The target is a polyketide cyclase from Actinomycetes: MTWYPLDPADDAFLRTAPAITTKVIEVPVPVETLWQALAADDAVVSWGPGATKVRWQGERPYGVGTIREVTVGGAVTVREKFYRWDENERMTFAVTESTKPGIRRFAEDYVVESTPTGSKLTWTVAVEVAKFAGPSAVIVKQGLSLAVGSMINGLKKKLEAR

The starting binder is a nanobody: QVQLVETGGGLVQPGGSLRLSCTASGFTINDYGMHWVRQAPGKGLEWLSGIMARTDVTFYADSVKGRFTISRDNAKNTLYLQMNSLQPDDTAVYFCAKSAEFSFIFVPDYWGQGTQVTVSS

Backbone model:
Amino acid sequence: MTWYPLDPADDAFLRTAPAITTKVIEVPVPVETLWQALAADDAVVSWGPGATKVRWQGERPYGVGTIREVTVGGAVTVREKFYRWDENERMTFAVTESTKPGIRRFAEDYVVESTPTGSKLTWTVAVEVAKFAGPSAVIVKQGLSLAVGSMINGLKKKLEAR
Amino acid sequence: QVQLVETGGGLVQPGGSLRLSCTASGFTINDYGMHWVRQAPGKGLEWLSGIMARTDVTFYADSVKGRFTISRDNAKNTLYLQMNSLQPDDTAVYFCAKSAEFSFIFVPDYWGQGTQVTVSS
């Protein structure tokens, strides 16, 4: 199995990436319950369409420097390294390695907030593909927006069924 | 050599249906994200639908959700787009595309030559 490194990504990349999408959901659970779903041992697999495996490297408590491996479609595994971890408020990671080439930079930001009726997640996904001819950034953005929308809807449905 | 060949386009009346096929060679379609994209006359590319590698997880643009269905037949190494309730603004060249990376992130590396769909009275 080959691991391909990605370029570093940071908060500037979350604002400037060629393909960025931000999705917001509100759920009828306390902020701590929303956070626990994001940080669970089975996170992503338990609520994200197409995620088939997750492995957190190391032991709890999780935090800055923690690496989470996520396998999507049984075909690609990524290493997500958290560079921000503010318990019950915000987690942010950059993907450092992938088992497939083609993505140059990839980062995600999760902001969690309390609301009068539960909690709110603001999820930003930022991607830079390594290279393409033509109008590829436009269709990458379109596909990313819909895929992330599907994943956040999976999380919403899981939390509403509680 | 990677190749994608689309078939099934043609002329159809408003409200009609078509099924597009995309036969792949040089790779196994189940191992990659596969996508449909269209280009209407004088317009840019529009992403329509995708299916994740090794799963039945599918994604659709709002413009086609509920009317179009993506699927694949791994035995025939063929991707399909079932298109129902077609309207004149669905007139376009339809392309099949292979993703180079991540099944849910469309990173196109190979395209078919396209098949024309024309919806008119």

The site is largely hydrophobic. It combines a helical stretch of the target, including Ile139, Ala147 and Met151, with strand residues such as Val72, Phe106 and Val127 and nearby loops. The nanobody rests its framework against the helix and meets the rest mainly through CDR2 and CDR3. Numbering is sequential along each chain and follows no antibody scheme. Nothing here is measured: structures and binding effects are all computational predictions. Each round is compared with the parent, the best design up to that point.

What happens when F104V puts a small, branched side chain into CDR3?

Prediction: The substitution is predicted to weaken binding, so the parent stays. Binder Phe104 lies against target Val72 and Phe106, whereas valine reaches only target Ala147. Valine is probably too short to span this hydrophobic space.

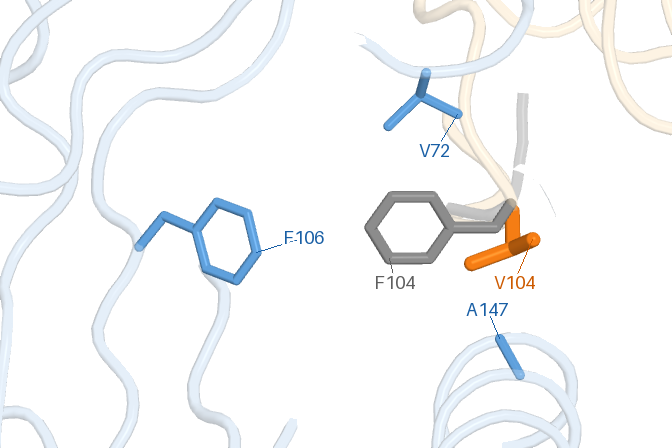
F104V with target Val72, Phe106 and Ala147, showing the old side chain in gray, the new in orange and target residues in blue. In every panel, a dashed line is a polar contact in that particular model; a bond that most other predictions lack is treated as absent in the text.

What do A53I in CDR2 and A100S, S103Y and F104L in CDR3 do together?

Prediction: They are predicted to boost binding, and all four enter the parent. Binder Ser103 only grazes target Val72, but tyrosine settles among target Val44, Val70, Val72, Val78, Phe106 and Met151. At binder position 104, leucine trades target Val72 and Phe106 for Trp123, Ala147 and Met151. Binder Ile53 rests on target Ala75, while Ser100 makes no lasting contact. Burying the tyrosine ring is a plausible gain, though this round cannot apportion the credit.

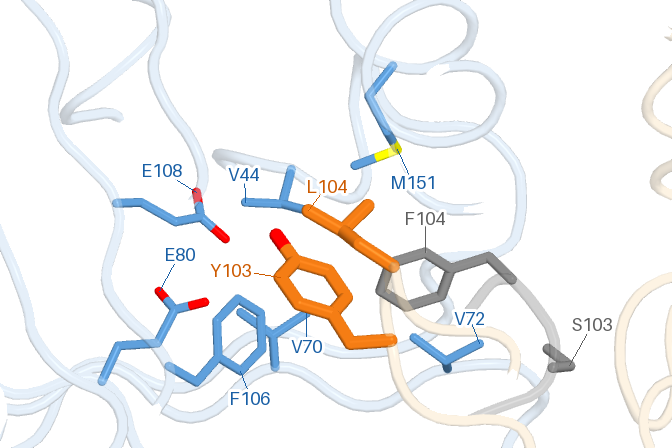
F104L and S103Y, with the old binder overlaid on the new pose, among target residues including Val44, Val70, Val72, Phe106 and Met151.

How does E101W, exchanging a CDR3 acid for a large aromatic ring, fare?

Prediction: Binding is predicted to stay about the same, and the parent is kept. Binder Glu101 brushes target Val76 and Lys100, while tryptophan leans on target Val72. An added hydrophobic contact need not bring a net gain.

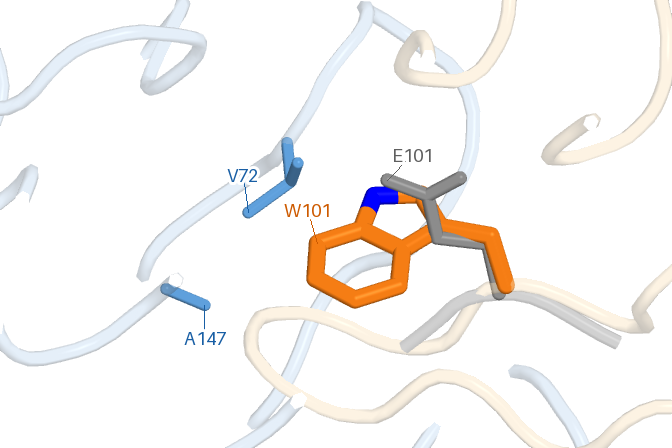
E101W with target Val72 and Ala147.

What if I53G removes a CDR2 side chain altogether?

Prediction: The variant is predicted to bind about as well, and Ile53 stays. Its contact with target Ala75 gives way to glycine's faint touch on target Gly73 and Gly74, suggesting that the isoleucine contributes little.

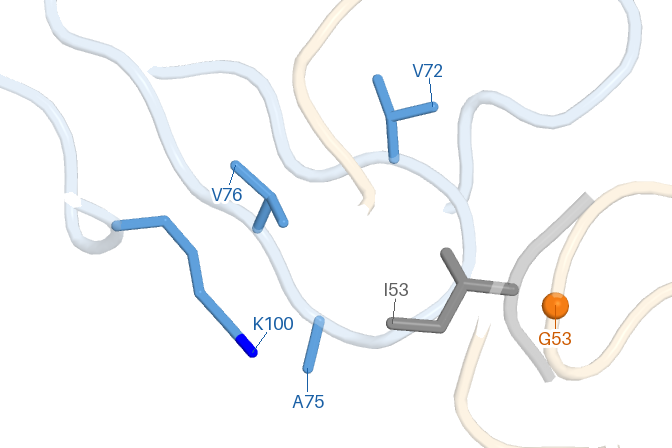
I53G with target Val72, Ala75, Val76 and Lys100.

How does CDR3 respond to the extra bulk of L104W?

Prediction: Predicted binding is essentially unchanged, so leucine remains. Both side chains meet target Ala147 and Met151, with tryptophan exchanging target Trp123 for Val72. Binder Tyr103 also gains a hydrogen bond to target Glu80. The space seems to accept a larger residue without rewarding it.

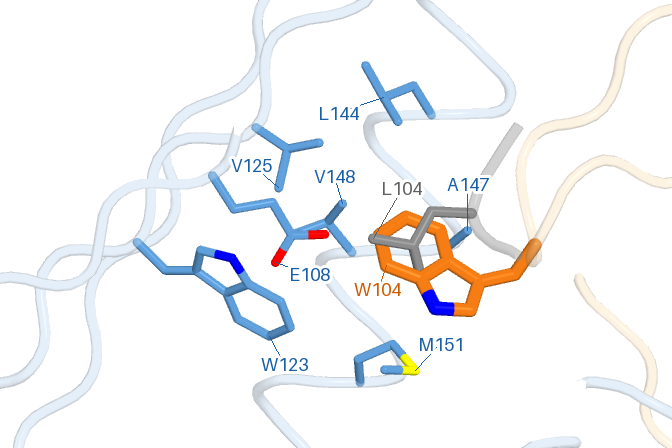
L104W among target residues including Trp123, Ala147, Val148 and Met151.

What follows when E101Q turns the CDR3 acid into an amide?

Prediction: This design is predicted to bind more tightly and becomes the parent. Binder Gln101 merely skims target Val76, without glutamate's slight contact with target Lys100. Elsewhere, binder Leu104 gains target Val148, binder Pro108 gains target Ser136, and binder Tyr103 loses target Val78. Removing the charge may help, but tryptophan is also neutral and brings no gain. The contacts offer no clear explanation.

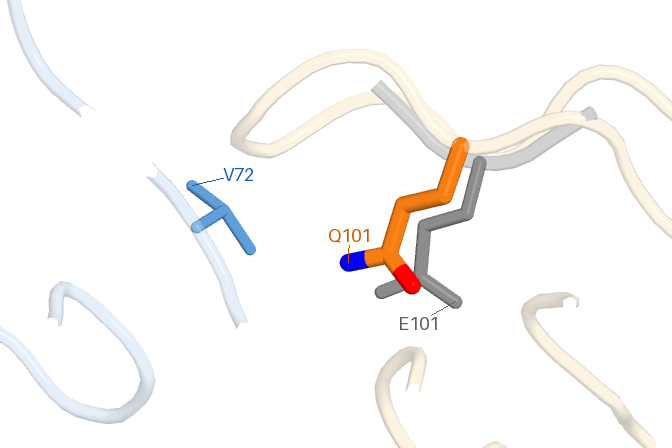
E101Q with target Val72.

What does V57T do by exchanging a methyl for a hydroxyl in CDR2?

Prediction: It is predicted to diminish binding and is set aside. Both residues touch target Pro49, and threonine adds a hydrogen bond to the backbone of target Gly50. That bond may not repay the cost of taking water away from the hydroxyl. Farther off, binder Pro108 loses target Ser136.

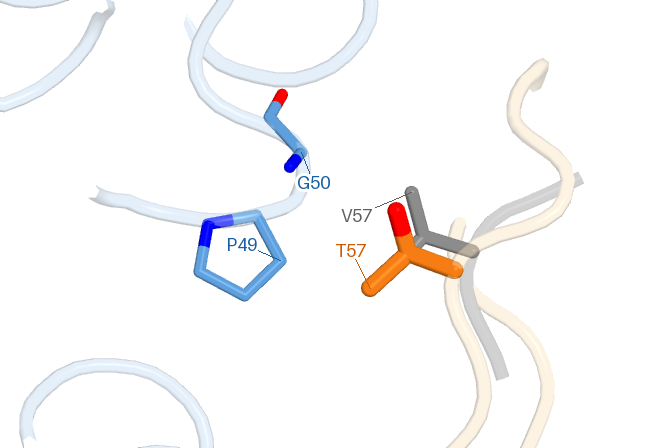
V57T with target Pro49 and Gly50.

What happens when Y103S alone restores the starting serine in CDR3?

Prediction: The variant is predicted to bind far more weakly, so Tyr103 stays. The tyrosine nestles against target Val44, Val70, Val72 and Met151, while serine finds no stable partner. Binder Leu45 also loses its backbone hydrogen bond to target Gln142. This isolates one substitution from the second round and suggests that filling this hydrophobic cluster matters greatly.

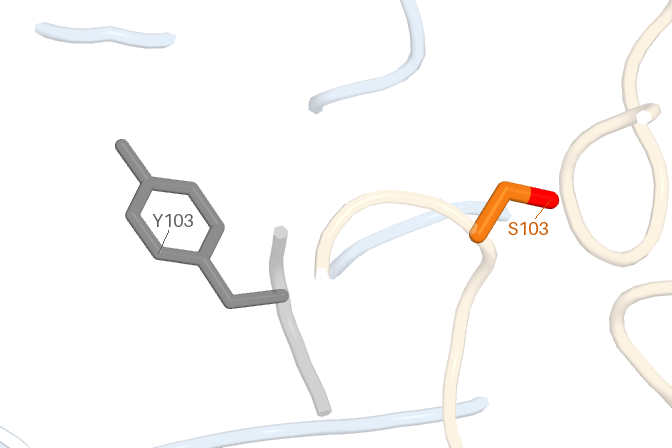
Y103S, with the old binder overlaid on the new pose and no target residue near enough to draw.

What is the effect of P108A, toward the end of CDR3?

Prediction: It is predicted to weaken binding sharply, and the parent stands. Binder Pro108 sits against Ser136 and Ile139 of the target helix, whereas alanine hardly reaches target Ala133. Binder Leu45 also lets go of target Pro135 and Gln142. Proline probably supplies both a packing surface and a backbone restraint that positions the loop.

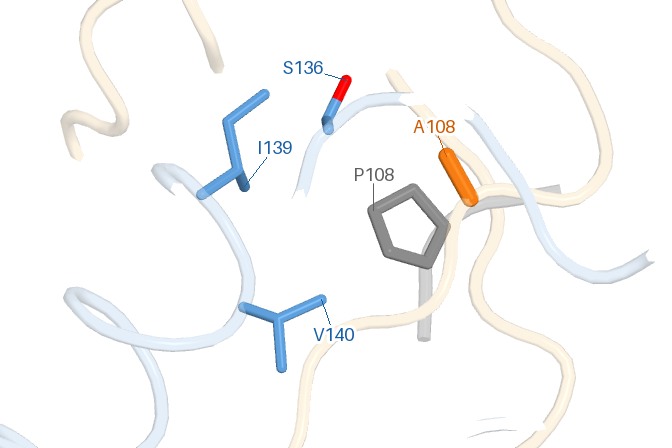
P108A with target Ser136, Ile139 and Val140.

And what if I105P introduces a proline earlier in that loop?

Prediction: This design is predicted to bind far worse and is dropped. Binder Ile105 contacts target Ile103, Phe106 and Val127, but proline meets the helix at target Val140 and Leu144 instead. Losing the reach toward the strands is a likely cost, and the ring may also constrain the backbone unfavorably.

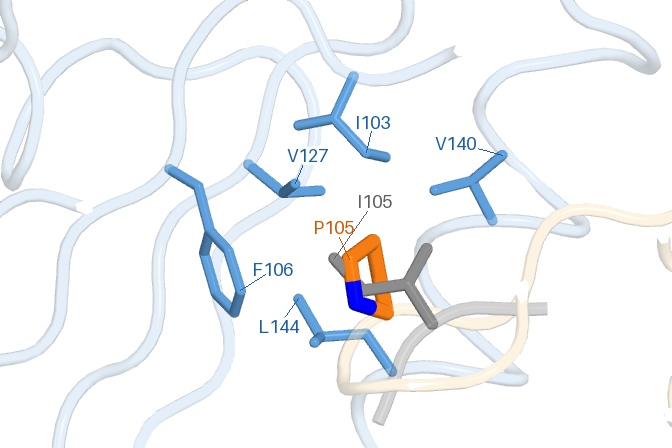
I105P with target Ile103, Phe106, Val127, Val140 and Leu144.

How does I29F in CDR1 combine with the reversions I53A, Q101E and L104F?

Prediction: The set is predicted to diminish binding, and none of it is kept. Binder position 29 has no lasting target contact either way, Ala53 only grazes target Gly73 and Ala75, and binder Glu101 remains peripheral. Binder Phe104 keeps target Val148 and Met151 but loses Ala147. Undoing E101Q may contribute, given its earlier result, but the effects cannot be separated.

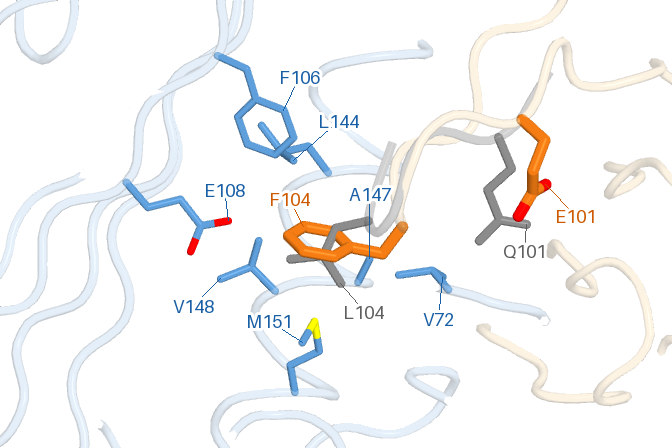
L104F and Q101E among target residues including Val72, Ala147, Val148 and Met151.

What happens when Y103I replaces the CDR3 ring with an aliphatic side chain?

Prediction: The substitution is predicted to weaken binding greatly, leaving the parent in place. Of tyrosine's target partners Val44, Val70, Val72 and Met151, isoleucine retains only Val72. Taken with the serine result, this suggests that the position needs reach and shape as well as hydrophobicity.

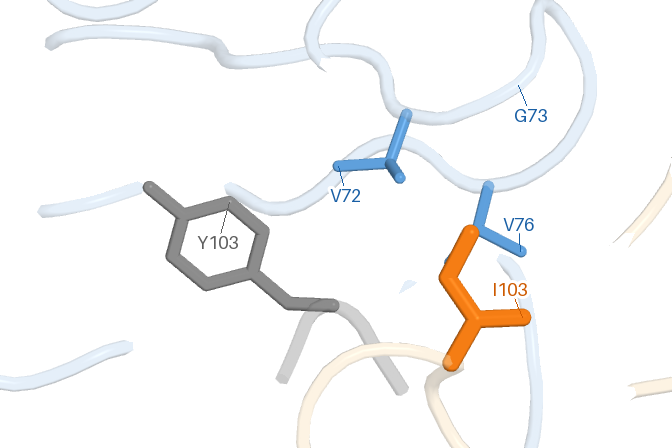
Y103I with target Val72, Gly73 and Val76.

What comes of H35I, which makes a polar CDR1 position nonpolar?

Prediction: It is predicted to strengthen binding and is carried into the parent. Binder His35 presses against target Ile139, whereas isoleucine scarcely touches it, and binder Pro108 loses its packing against target Ser136. These contacts do not explain the gain. One possibility is that removing a polar ring beside a hydrophobic residue lowers the cost of burial.

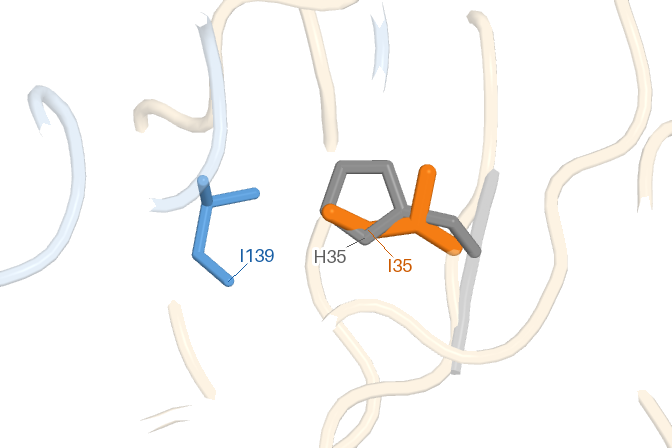
H35I with target Ile139.

How does the parent respond to F59A in CDR2 with F102W, Y103M and V107F in CDR3?

Prediction: The combination is predicted to bind much more weakly and is discarded. Binder position 59 loses target Ala147 and Ser150, and binder Met103 holds only target Val72. Binder Trp102 trades target Pro101 and Gly102 for Val78 and Phe106, while binder Phe107 adds target Val140 to Val129. Losing the tyrosine is a likely cause, given the other substitutions there, although any of the four could contribute.

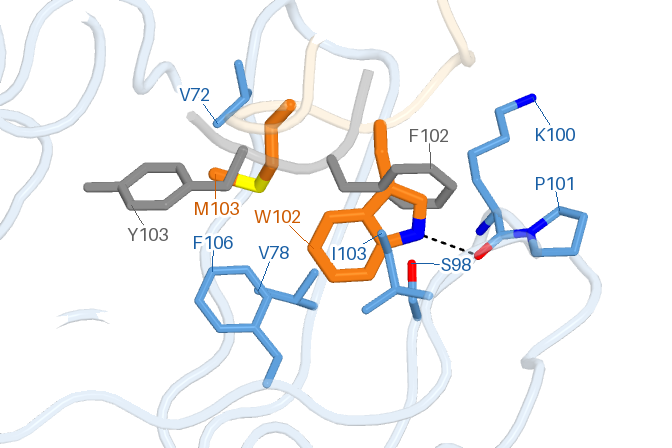
F102W and Y103M among target residues including Val72, Val78, Lys100, Ile103 and Phe106.

What does L104I do by moving a branch point in a CDR3 side chain?

Prediction: The variant is predicted to bind about as tightly, and the parent is retained. Both isomers contact target Ala147, Val148 and Met151, so this surface appears tolerant of either shape.

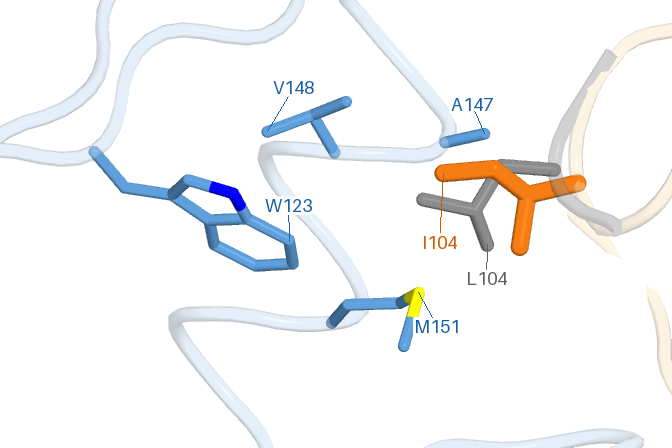
L104I with target Trp123, Ala147, Val148 and Met151.

The best design overall carries H35I, A53I, A100S, E101Q, S103Y and F104L. It has a confidently modelled interface and is predicted to bind far better than the start.

Its sequence is: QVQLVETGGGLVQPGGSLRLSCTASGFTINDYGMIWVRQAPGKGLEWLSGIMIRTDVTFYADSVKGRFTISRDNAKNTLYLQMNSLQPDDTAVYFCAKSSQFYLIFVPDYWGQGTQVTVSS

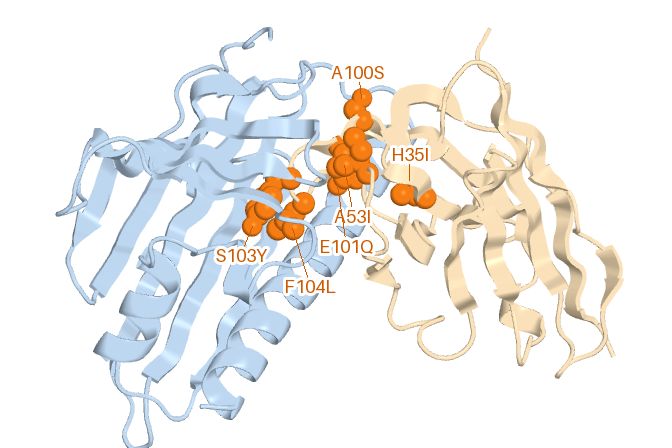
The whole final complex, with the target in pale blue, the binder in pale orange and side chains that differ from the start as orange spheres.

What, then, does this target want from a binder? The predictions favor a CDR3 that fits its hydrophobic surface at three positions. Binder Tyr103 extends a ring toward target Val44, Val70 and Val72. Binder Ile105 offers a branched nonpolar side chain to target Ile103, Phe106 and Val127. Binder Pro108 lies against the helix at target Ile139. Binder position 104 is more permissive, with leucine, isoleucine and tryptophan performing alike.

Around this core, binder Leu45, Trp47 and Phe59 line the target helix, and binder Phe102 covers the target loop from Lys100 to Ile103, though none is tested alone. On the binder, the predictions also favor isoleucine over histidine at 35, glutamine over glutamate at 101, and valine over threonine at 57. They argue most strongly against serine or isoleucine at 103, proline at 105 and alanine at 108, and also against shrinking 104 to valine, at least in the starting design.